Single and paired mutations in a nanobody directed at a DUF6520 family protein

The target was a DUF6520 family protein from Sphingobacterium, and the sequence used may be one domain of it.

Target sequence: MKTKKLNLALIAVLLGTGAVFATNNPLKQSQRYYFYNNQWNQTPPPPSEDLECNPDHTTKICSALFDSAPTTTSNDVSSNPSASSIVAGNYE

Starting nanobody, numbered sequentially along the chain: QVQLQESGGGLVQPGGSLRLSCAASGDISSIYLVGWYRQSPGKQRELVATIDSGGSTHHVYSVKGRFTISRENAKNAWYLQMNSLKPEDTGVYYCHALLRSGDQSWGQGTQVTVSS

A model of the two together, with the target as the first chain:
Amino acid sequence: MKTKKLNLALIAVLLGTGAVFATNNPLKQSQRYYFYNNQWNQTPPPPSEDLECNPDHTTKICSALFDSAPTTTSNDVSSNPSASSIVAGNYE
Amino acid sequence: QVQLQESGGGLVQPGGSLRLSCAASGDISSIYLVGWYRQSPGKQRELVATIDSGGSTHHVYSVKGRFTISRENAKNAWYLQMNSLKPEDTGVYYCHALLRSGDQSWGQGTQVTVSS
Repeated sequence: MKTKKLNLALIAVLLGTGAVFATNNPLKQSQRYYFYNNQWNQTPPPPSEDLECNPDHTTKICSALFDSAPTTTSNDVSSNPSASSIVAGNYE
Repeated sequence: QVQLQESGGGLVQPGGSLRLSCAASGDISSIYLVGWYRQSPGKQRELVATIDSGGSTHHVYSVKGRFTISRENAKNAWYLQMNSLKPEDTGVYYCHALLRSGDQSWGQGTQVTVSS
């Protein structure tokens, strides 16, 4: 983040008063992943799967934000220390 | 092992506000995830909101923008600020803690009643 502050300001000058600064790092955005069919998926379960998040599974993750695609094979909360914004439960 | 105690429930009119508190004692440093759950009459228990040890939160869609989960480390306490309450929010609210060991703890619940 610090390394881009001056370059973004110079770009804004060249683009005039309507220039938009990207003060965040747009290439490193968290994405939500959903755990079903024994893997992390980028979409919620499709309606045809007839899966719902059962919140009684309080130690597991239905979905969570990850900074990069999760490589874990378990949706236990304890197995996914990089998970954030956790929806606790289990798709079943 | 962790013990949880909820407080702050009560009777409130629609549009009102309440703040639930969850006080923890015991092995507080091992708590990894805290959640608020609720159970309305005749329904199954549902997740309301979570907060992890890093402070990242999630709120379910039905309460997003109205409820806010938070933590006060100095008091070993978690809160659920509930604004713009609706009759549908009526239920028993439970605090839940998941420890790094995989162990869990539940509070006894606090009743929230929203009625005119």

All structures and all changes in binding described here were computed; none was measured in an experiment.

The first variant carried p.Thr50Lys, in CDR2, and was compared with the starting nanobody, which served as the first current lead. It was predicted to bind far worse, so Thr50 was kept. In the lead, the Thr50 side chain hydrogen-bonded to the backbone of the target's Ile86. With lysine, the model gave no binding arrangement reliable enough to read contacts from. A likely reason is that the long, charged lysine side chain did not fit where a small polar one had.

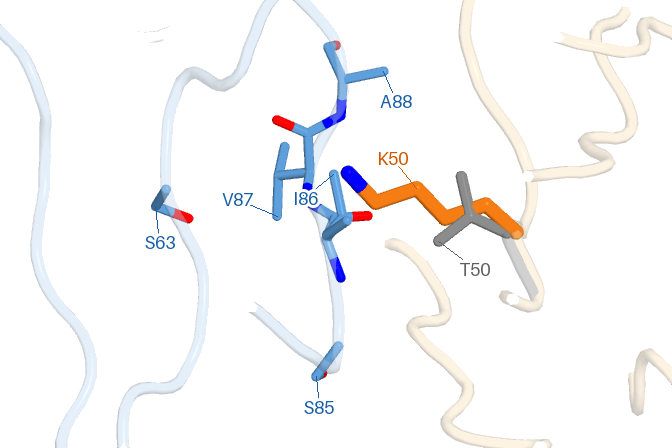
Close-up of p.Thr50Lys laid onto the earlier design's pose, with the old side chain in gray, the new one in orange and target residues, including Ser85, Ile86 and Val87, in blue. Dashes in these pictures mark polar contacts in a single prediction; some don't hold up in repeat predictions, and the text doesn't count them.

The next variant combined p.Tyr32Phe in CDR1 with p.Gln104Glu in CDR3. It came out ahead in the prediction and became the current lead, with both mutations carried forward. The listed contacts hardly changed: residue 32 still packed against the target's Val77, and residue 104 still hydrogen-bonded to Thr58 and packed against Thr59. Removing the tyrosine hydroxyl may have suited the nonpolar Val77, but the contacts do not show which mutation brought the gain.

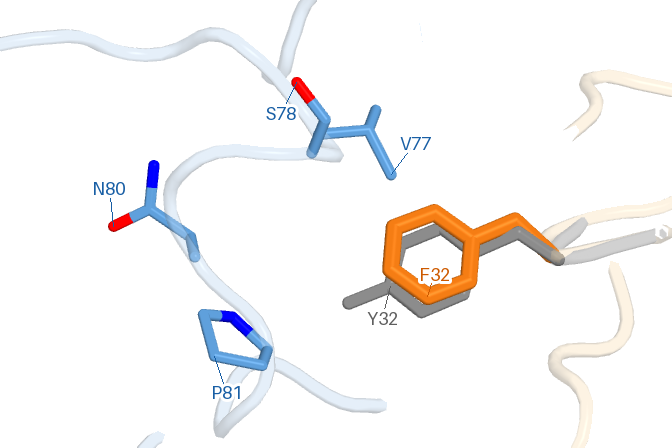
Close-up of p.Tyr32Phe, with target residues Val77, Ser78, Asn80 and Pro81.

The variant p.Ser56Asp + p.Leu98Gln altered CDR2 and CDR3 together. It scored far below the current lead and was set aside. In the lead, Ser56 packed against the target's Ser84 and its side chain hydrogen-bonded to the backbone of Ser85, while Leu98 packed against Thr59 and Val77. Neither replacement had a dependable modelled position. Glutamine's polarity probably suited the contact with Val77 less well than leucine did, although the added charge at position 56 could equally have been the cause.

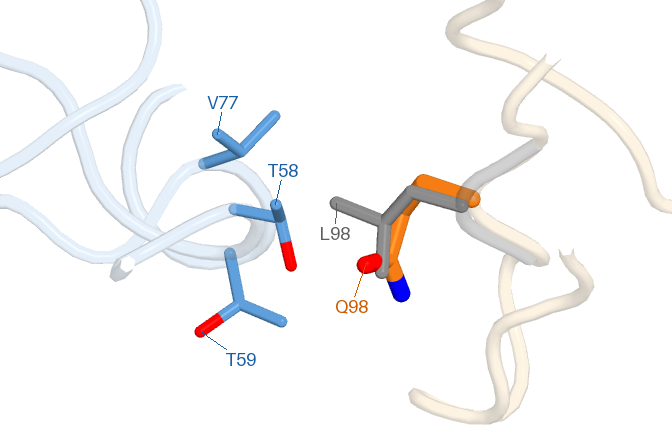
Close-up of p.Leu98Gln laid onto the earlier design's pose, with target residues Thr58, Thr59 and Val77.

The variant p.Ser29Phe placed a large aromatic side chain in CDR1. It scored level with the current lead, which therefore stayed unchanged. Ser29 had made no lasting contact with the target, and Phe29 made none either. The likely explanation is simply that this position lies outside the modelled interface, so even a large change in size and polarity had little to act on.

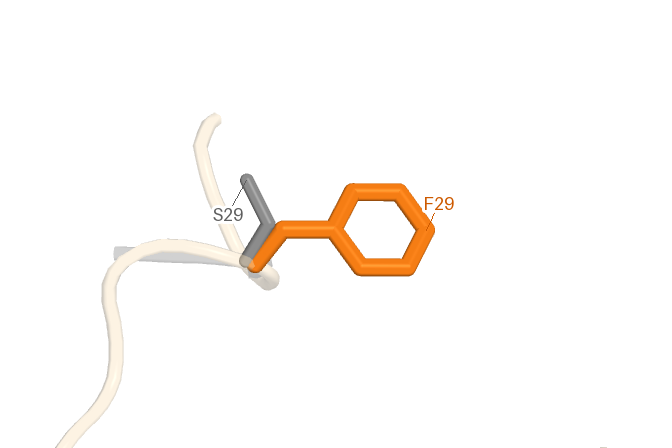
Close-up of p.Ser29Phe, where no target residue is close enough to be drawn.

The variant p.His58Tyr + p.His96Asn changed one histidine in CDR2 and another in CDR3. It was predicted to destabilize the complex by a large margin, and both histidines were retained. Tyr58 kept the packing of His58 against the target's Ser85, Ile86 and Val87. At position 96, however, packing against Thr58 shrank to a glancing touch. The smaller, non-aromatic asparagine may have offered too little surface there, but the two mutations were not separated, so Tyr58 cannot be cleared.

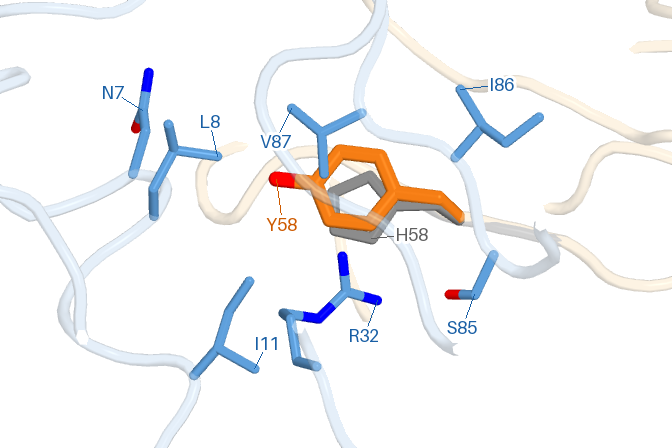
Close-up of p.His58Tyr with the old binder laid onto the new pose, showing target residues that include Arg32, Ser85, Ile86 and Val87.

The variant p.Ser56Asn + p.Leu98Phe returned to two positions already examined, with different side chains. It underperformed the current lead in silico by a wide margin and was not adopted. The lead's Ser56 contacts with Ser84 and Ser85, and its Leu98 contacts with Thr59 and Val77, could not be traced in the variant because its pose was unreliable. Both new side chains are bulkier than the old ones, so crowding is a reasonable suspicion at either site, with no way to tell which mattered more.

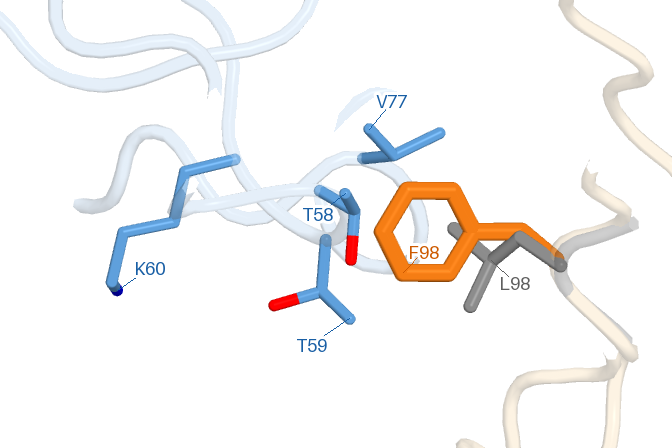
Close-up of p.Leu98Phe laid onto the earlier design's pose, with target residues Thr58, Thr59, Lys60 and Val77.

The variant p.Leu33Phe + p.Asp103Glu paired a CDR1 mutation with one in CDR3. It came out far behind in the prediction, leaving the lead as it was. Leu33 had packed against the target's Val77 and Ile86, whereas Asp103 had no steady contact to lose. The variant's own contacts could not be read with confidence. The larger aromatic ring at position 33 is the more plausible source of trouble, though this pair alone does not prove it.

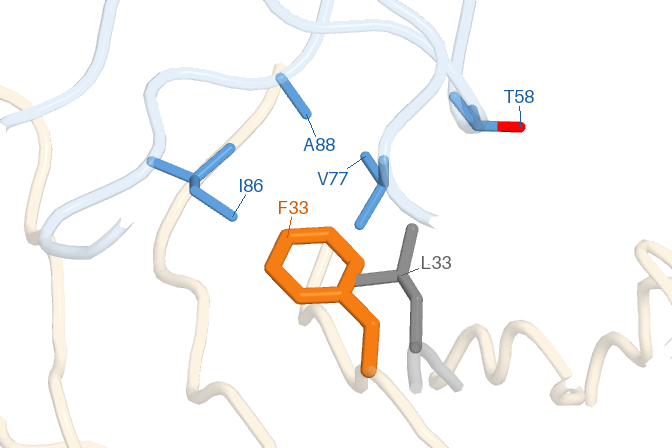
Close-up of p.Leu33Phe, with target residues Thr58, Val77, Ile86 and Ala88.

The variant p.Phe32Tyr + p.Leu98Phe put the starting tyrosine back at position 32 and tried phenylalanine again at position 98. It was predicted to bind far worse than the current lead, so Phe32 and Leu98 stayed. In the lead, both residues packed against the target's Val77, and Leu98 also reached Thr59. No trustworthy pose emerged for the variant. The extra bulk of Phe98 may have been poorly tolerated, but the tyrosine was changed at the same time and its share is unknown.

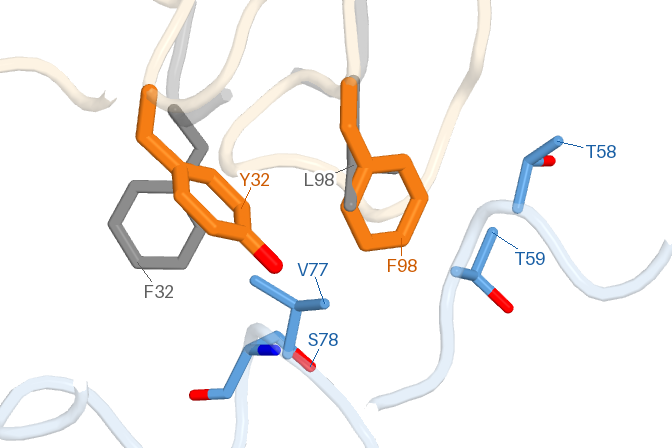
Close-up of p.Phe32Tyr + p.Leu98Phe laid onto the earlier design's pose, with target residues Thr58, Thr59, Val77 and Ser78.

The variant p.Thr57Asn + p.Gly102Asp joined a CDR2 mutation to one in CDR3. It outperformed the current lead in silico and replaced it, so both mutations were carried forward. Residue 57 hydrogen-bonded to the target's Ser85 through its own backbone, and that bond was unchanged by the new side chain. Gly102 had only grazed Thr59, while Asp102 formed a hydrogen bond with Ser78. The new polar contact plausibly contributed to the gain, but the effect of Asn57 was not isolated.

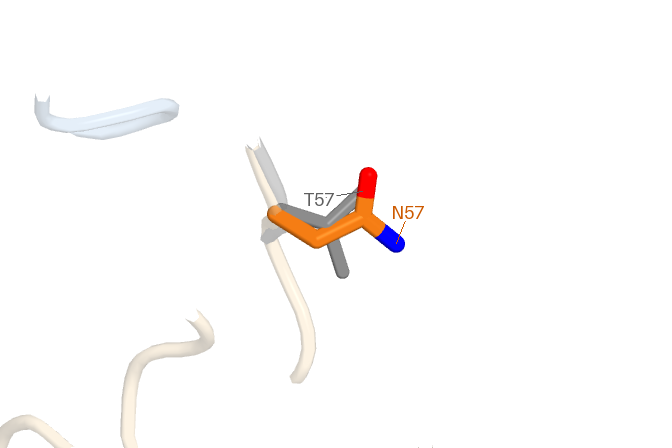
Close-up of p.Thr57Asn, where no target residue is close enough to be drawn.

The variant p.Leu33Ile + p.Thr50Ser made two conservative changes, in CDR1 and CDR2. It scored far below the current lead, and neither mutation was kept. Leu33 had packed against Val77 and Ile86 of the target, and the Thr50 side chain had hydrogen-bonded to the backbone of Ile86. The model no longer placed either residue convincingly. Both mutations preserve the general character of the side chain, so the loss may reflect a tight demand on shape around Ile86, at one position or both.

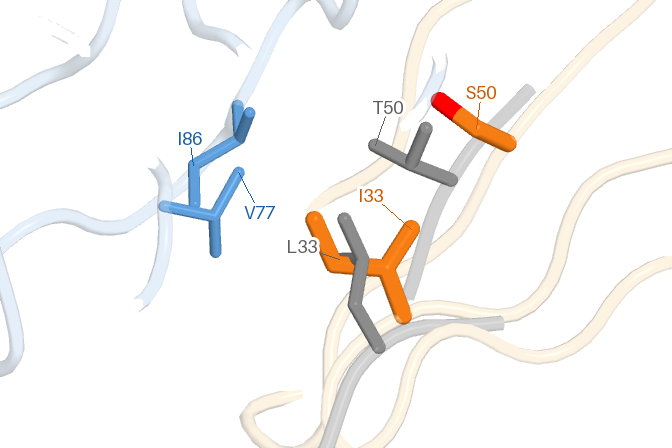
Close-up of p.Leu33Ile + p.Thr50Ser, with target residues Val77 and Ile86.

The variant p.Leu33Asp + p.Asn57Asp introduced two acidic residues. It was predicted to destabilize the complex strongly and was dropped. Leu33 had been packing against the nonpolar Val77 and Ile86, and Asn57 had been using its backbone to hydrogen-bond with Ser85. The variant lacked a pose firm enough to compare. A charged side chain is a poor match for the nonpolar pair facing position 33, which is the likelier reason, though Asp57 may have added to the loss.

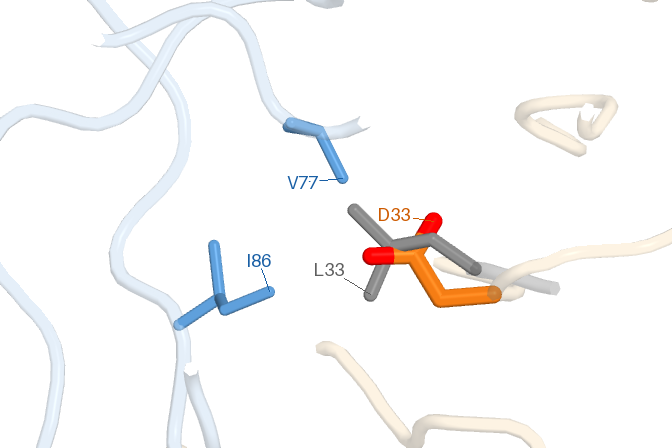
Close-up of p.Leu33Asp laid onto the earlier design's pose, with target residues Val77 and Ile86.

The variant p.Asp52Val replaced an acidic CDR2 residue with a nonpolar one. It came out far behind the current lead in the prediction, and Asp52 was retained. That residue had made only slight contact with the target's Ala83, Ser84 and Ser85, and the valine variant had no settled pose. Such light contacts do not account for so large a drop. Losing the charge and polarity of aspartate may have mattered, but how it did so remains open.

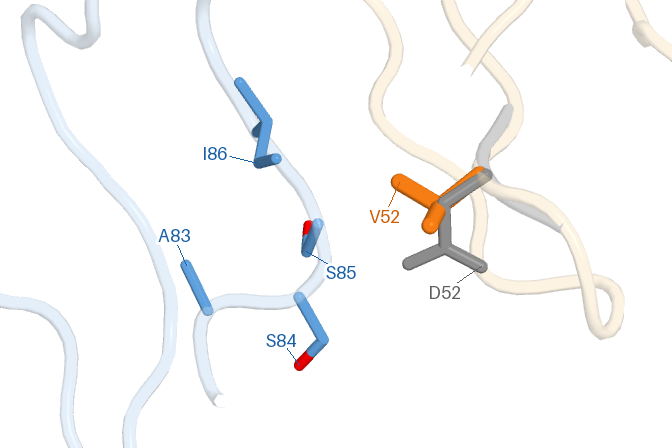
Close-up of p.Asp52Val laid onto the earlier design's pose, with target residues Ala83, Ser84, Ser85 and Ile86.

The variant p.Leu33Ile tested on its own a mutation previously seen only beside p.Thr50Ser. It was predicted to bind far worse than the current lead, so leucine remained at position 33. Leu33 packed against the target's Val77 and Ile86, and isoleucine had no reliable modelled placement there. The two side chains are equally nonpolar and equal in atom count, so the difference probably lies in shape. This result also means that the earlier pair says little about serine at position 50, since p.Leu33Ile was damaging without it.

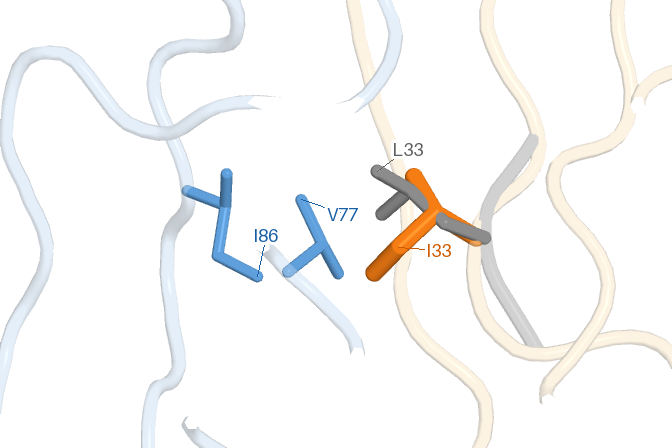
Close-up of p.Leu33Ile, with target residues Val77 and Ile86.

The variant p.Glu104Met exchanged an acidic CDR3 side chain for a nonpolar one. It underperformed the current lead in silico by a large margin, and Glu104 was kept. Methionine still packed against the target's Thr59 but lost the hydrogen bond to Thr58. His96 of the binder picked up a hydrogen bond to that same threonine, yet this did not make up for the change. The simplest inference is that a polar group is needed at position 104.

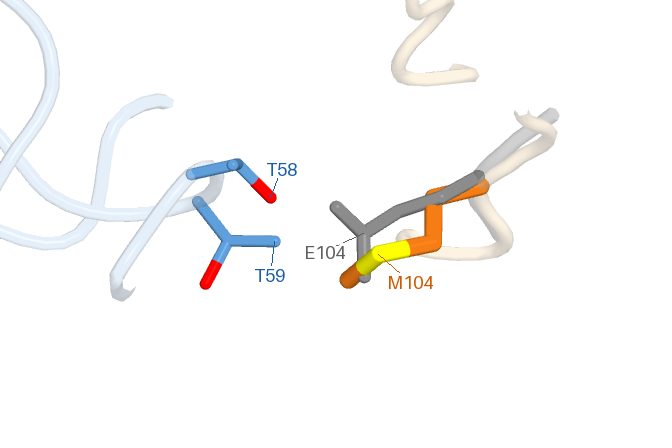
Close-up of p.Glu104Met, with target residues Thr58 and Thr59.

The variant p.Phe32Ile replaced the aromatic ring in CDR1 with a smaller, branched nonpolar side chain. It came out ahead in the prediction and became the current lead, carrying Ile32 forward. Phe32 had packed against the target's Val77; Ile32 kept that contact and added Ser78. Elsewhere, the binder's Gln44 lost hydrogen bonds to the target's Asn54 and Asp56, so the gain came despite fewer polar contacts there. A compact aliphatic group may simply suit the small Val77 better than a flat ring.

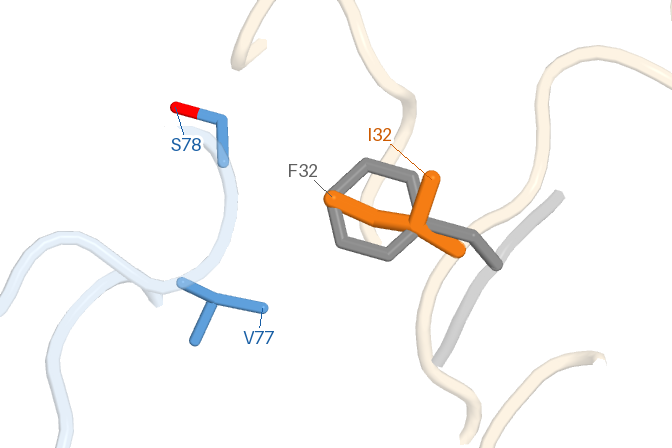
Close-up of p.Phe32Ile, with target residues Val77 and Ser78.

The variant p.Glu104Leu placed a second nonpolar side chain at position 104. It scored far below the current lead, and Glu104 was again retained. Leucine packed against Thr59 but, like methionine, made no hydrogen bond to Thr58. New contacts appeared nearby, with Tyr37 of the binder packing against Pro55 and His96 hydrogen-bonding to Thr58, and they were not enough to offset the loss. The same inference holds: the polar side chain at position 104 does something that nonpolar packing does not replace.

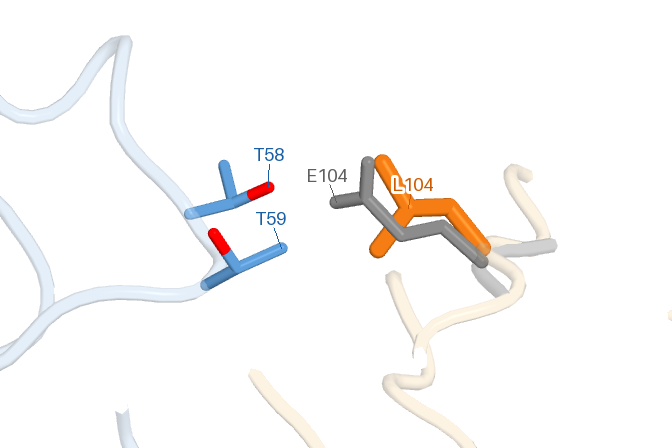
Close-up of p.Glu104Leu, with target residues Thr58 and Thr59.

The best design overall was therefore the lead established by p.Phe32Ile. Relative to the starting nanobody it carried p.Tyr32Ile + p.Thr57Asn + p.Gly102Asp + p.Gln104Glu, and it was predicted to bind far better, with a well-defined modelled interface.

Sequence of the best design: QVQLQESGGGLVQPGGSLRLSCAASGDISSIILVGWYRQSPGKQRELVATIDSGGSNHHVYSVKGRFTISRENAKNAWYLQMNSLKPEDTGVYYCHALLRSDDESWGQGTQVTVSS

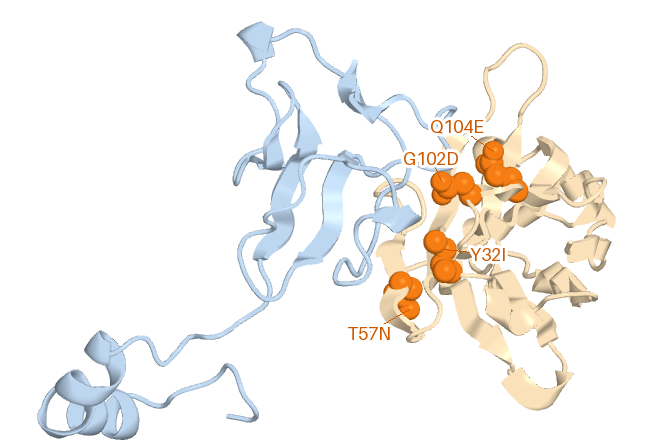
The whole complex, with the target in pale blue, the binder in pale orange and the side chains that differ from the start as orange spheres.

Taken together, the predictions favor a binder that meets this target with a nonpolar centre flanked by well-placed polar contacts. Around the target's Val77 and Ile86, they favor leucine at position 33; isoleucine failed there by itself, and phenylalanine and aspartate failed in pairs. Position 32, also facing Val77, favors a compact aliphatic side chain, with isoleucine ahead of phenylalanine. Leucine at position 98 is the safest choice beside Thr59 and Val77, although glutamine and phenylalanine were only ever tried there alongside other mutations.

On the CDR2 side, the predictions favor keeping Thr50, whose side chain bonds to the backbone of Ile86, and avoiding lysine there; serine remains unresolved. Ser56 is best left small and polar, with the caution that aspartate and asparagine were tested only in pairs. Position 57 bonds to Ser85 through its backbone, and asparagine was accepted there as part of a favorable pair. Asp52 should be kept even though its contacts do not explain why.

Near Thr58 and Thr59, position 104 calls for a polar side chain able to hydrogen-bond, and nonpolar replacements should be avoided. Asp102, which bonds to Ser78, is a promising addition whose separate effect is untested. His58 and His96 are best kept, since changing both together was costly. Position 29, by contrast, appears to have little influence on the predicted binding.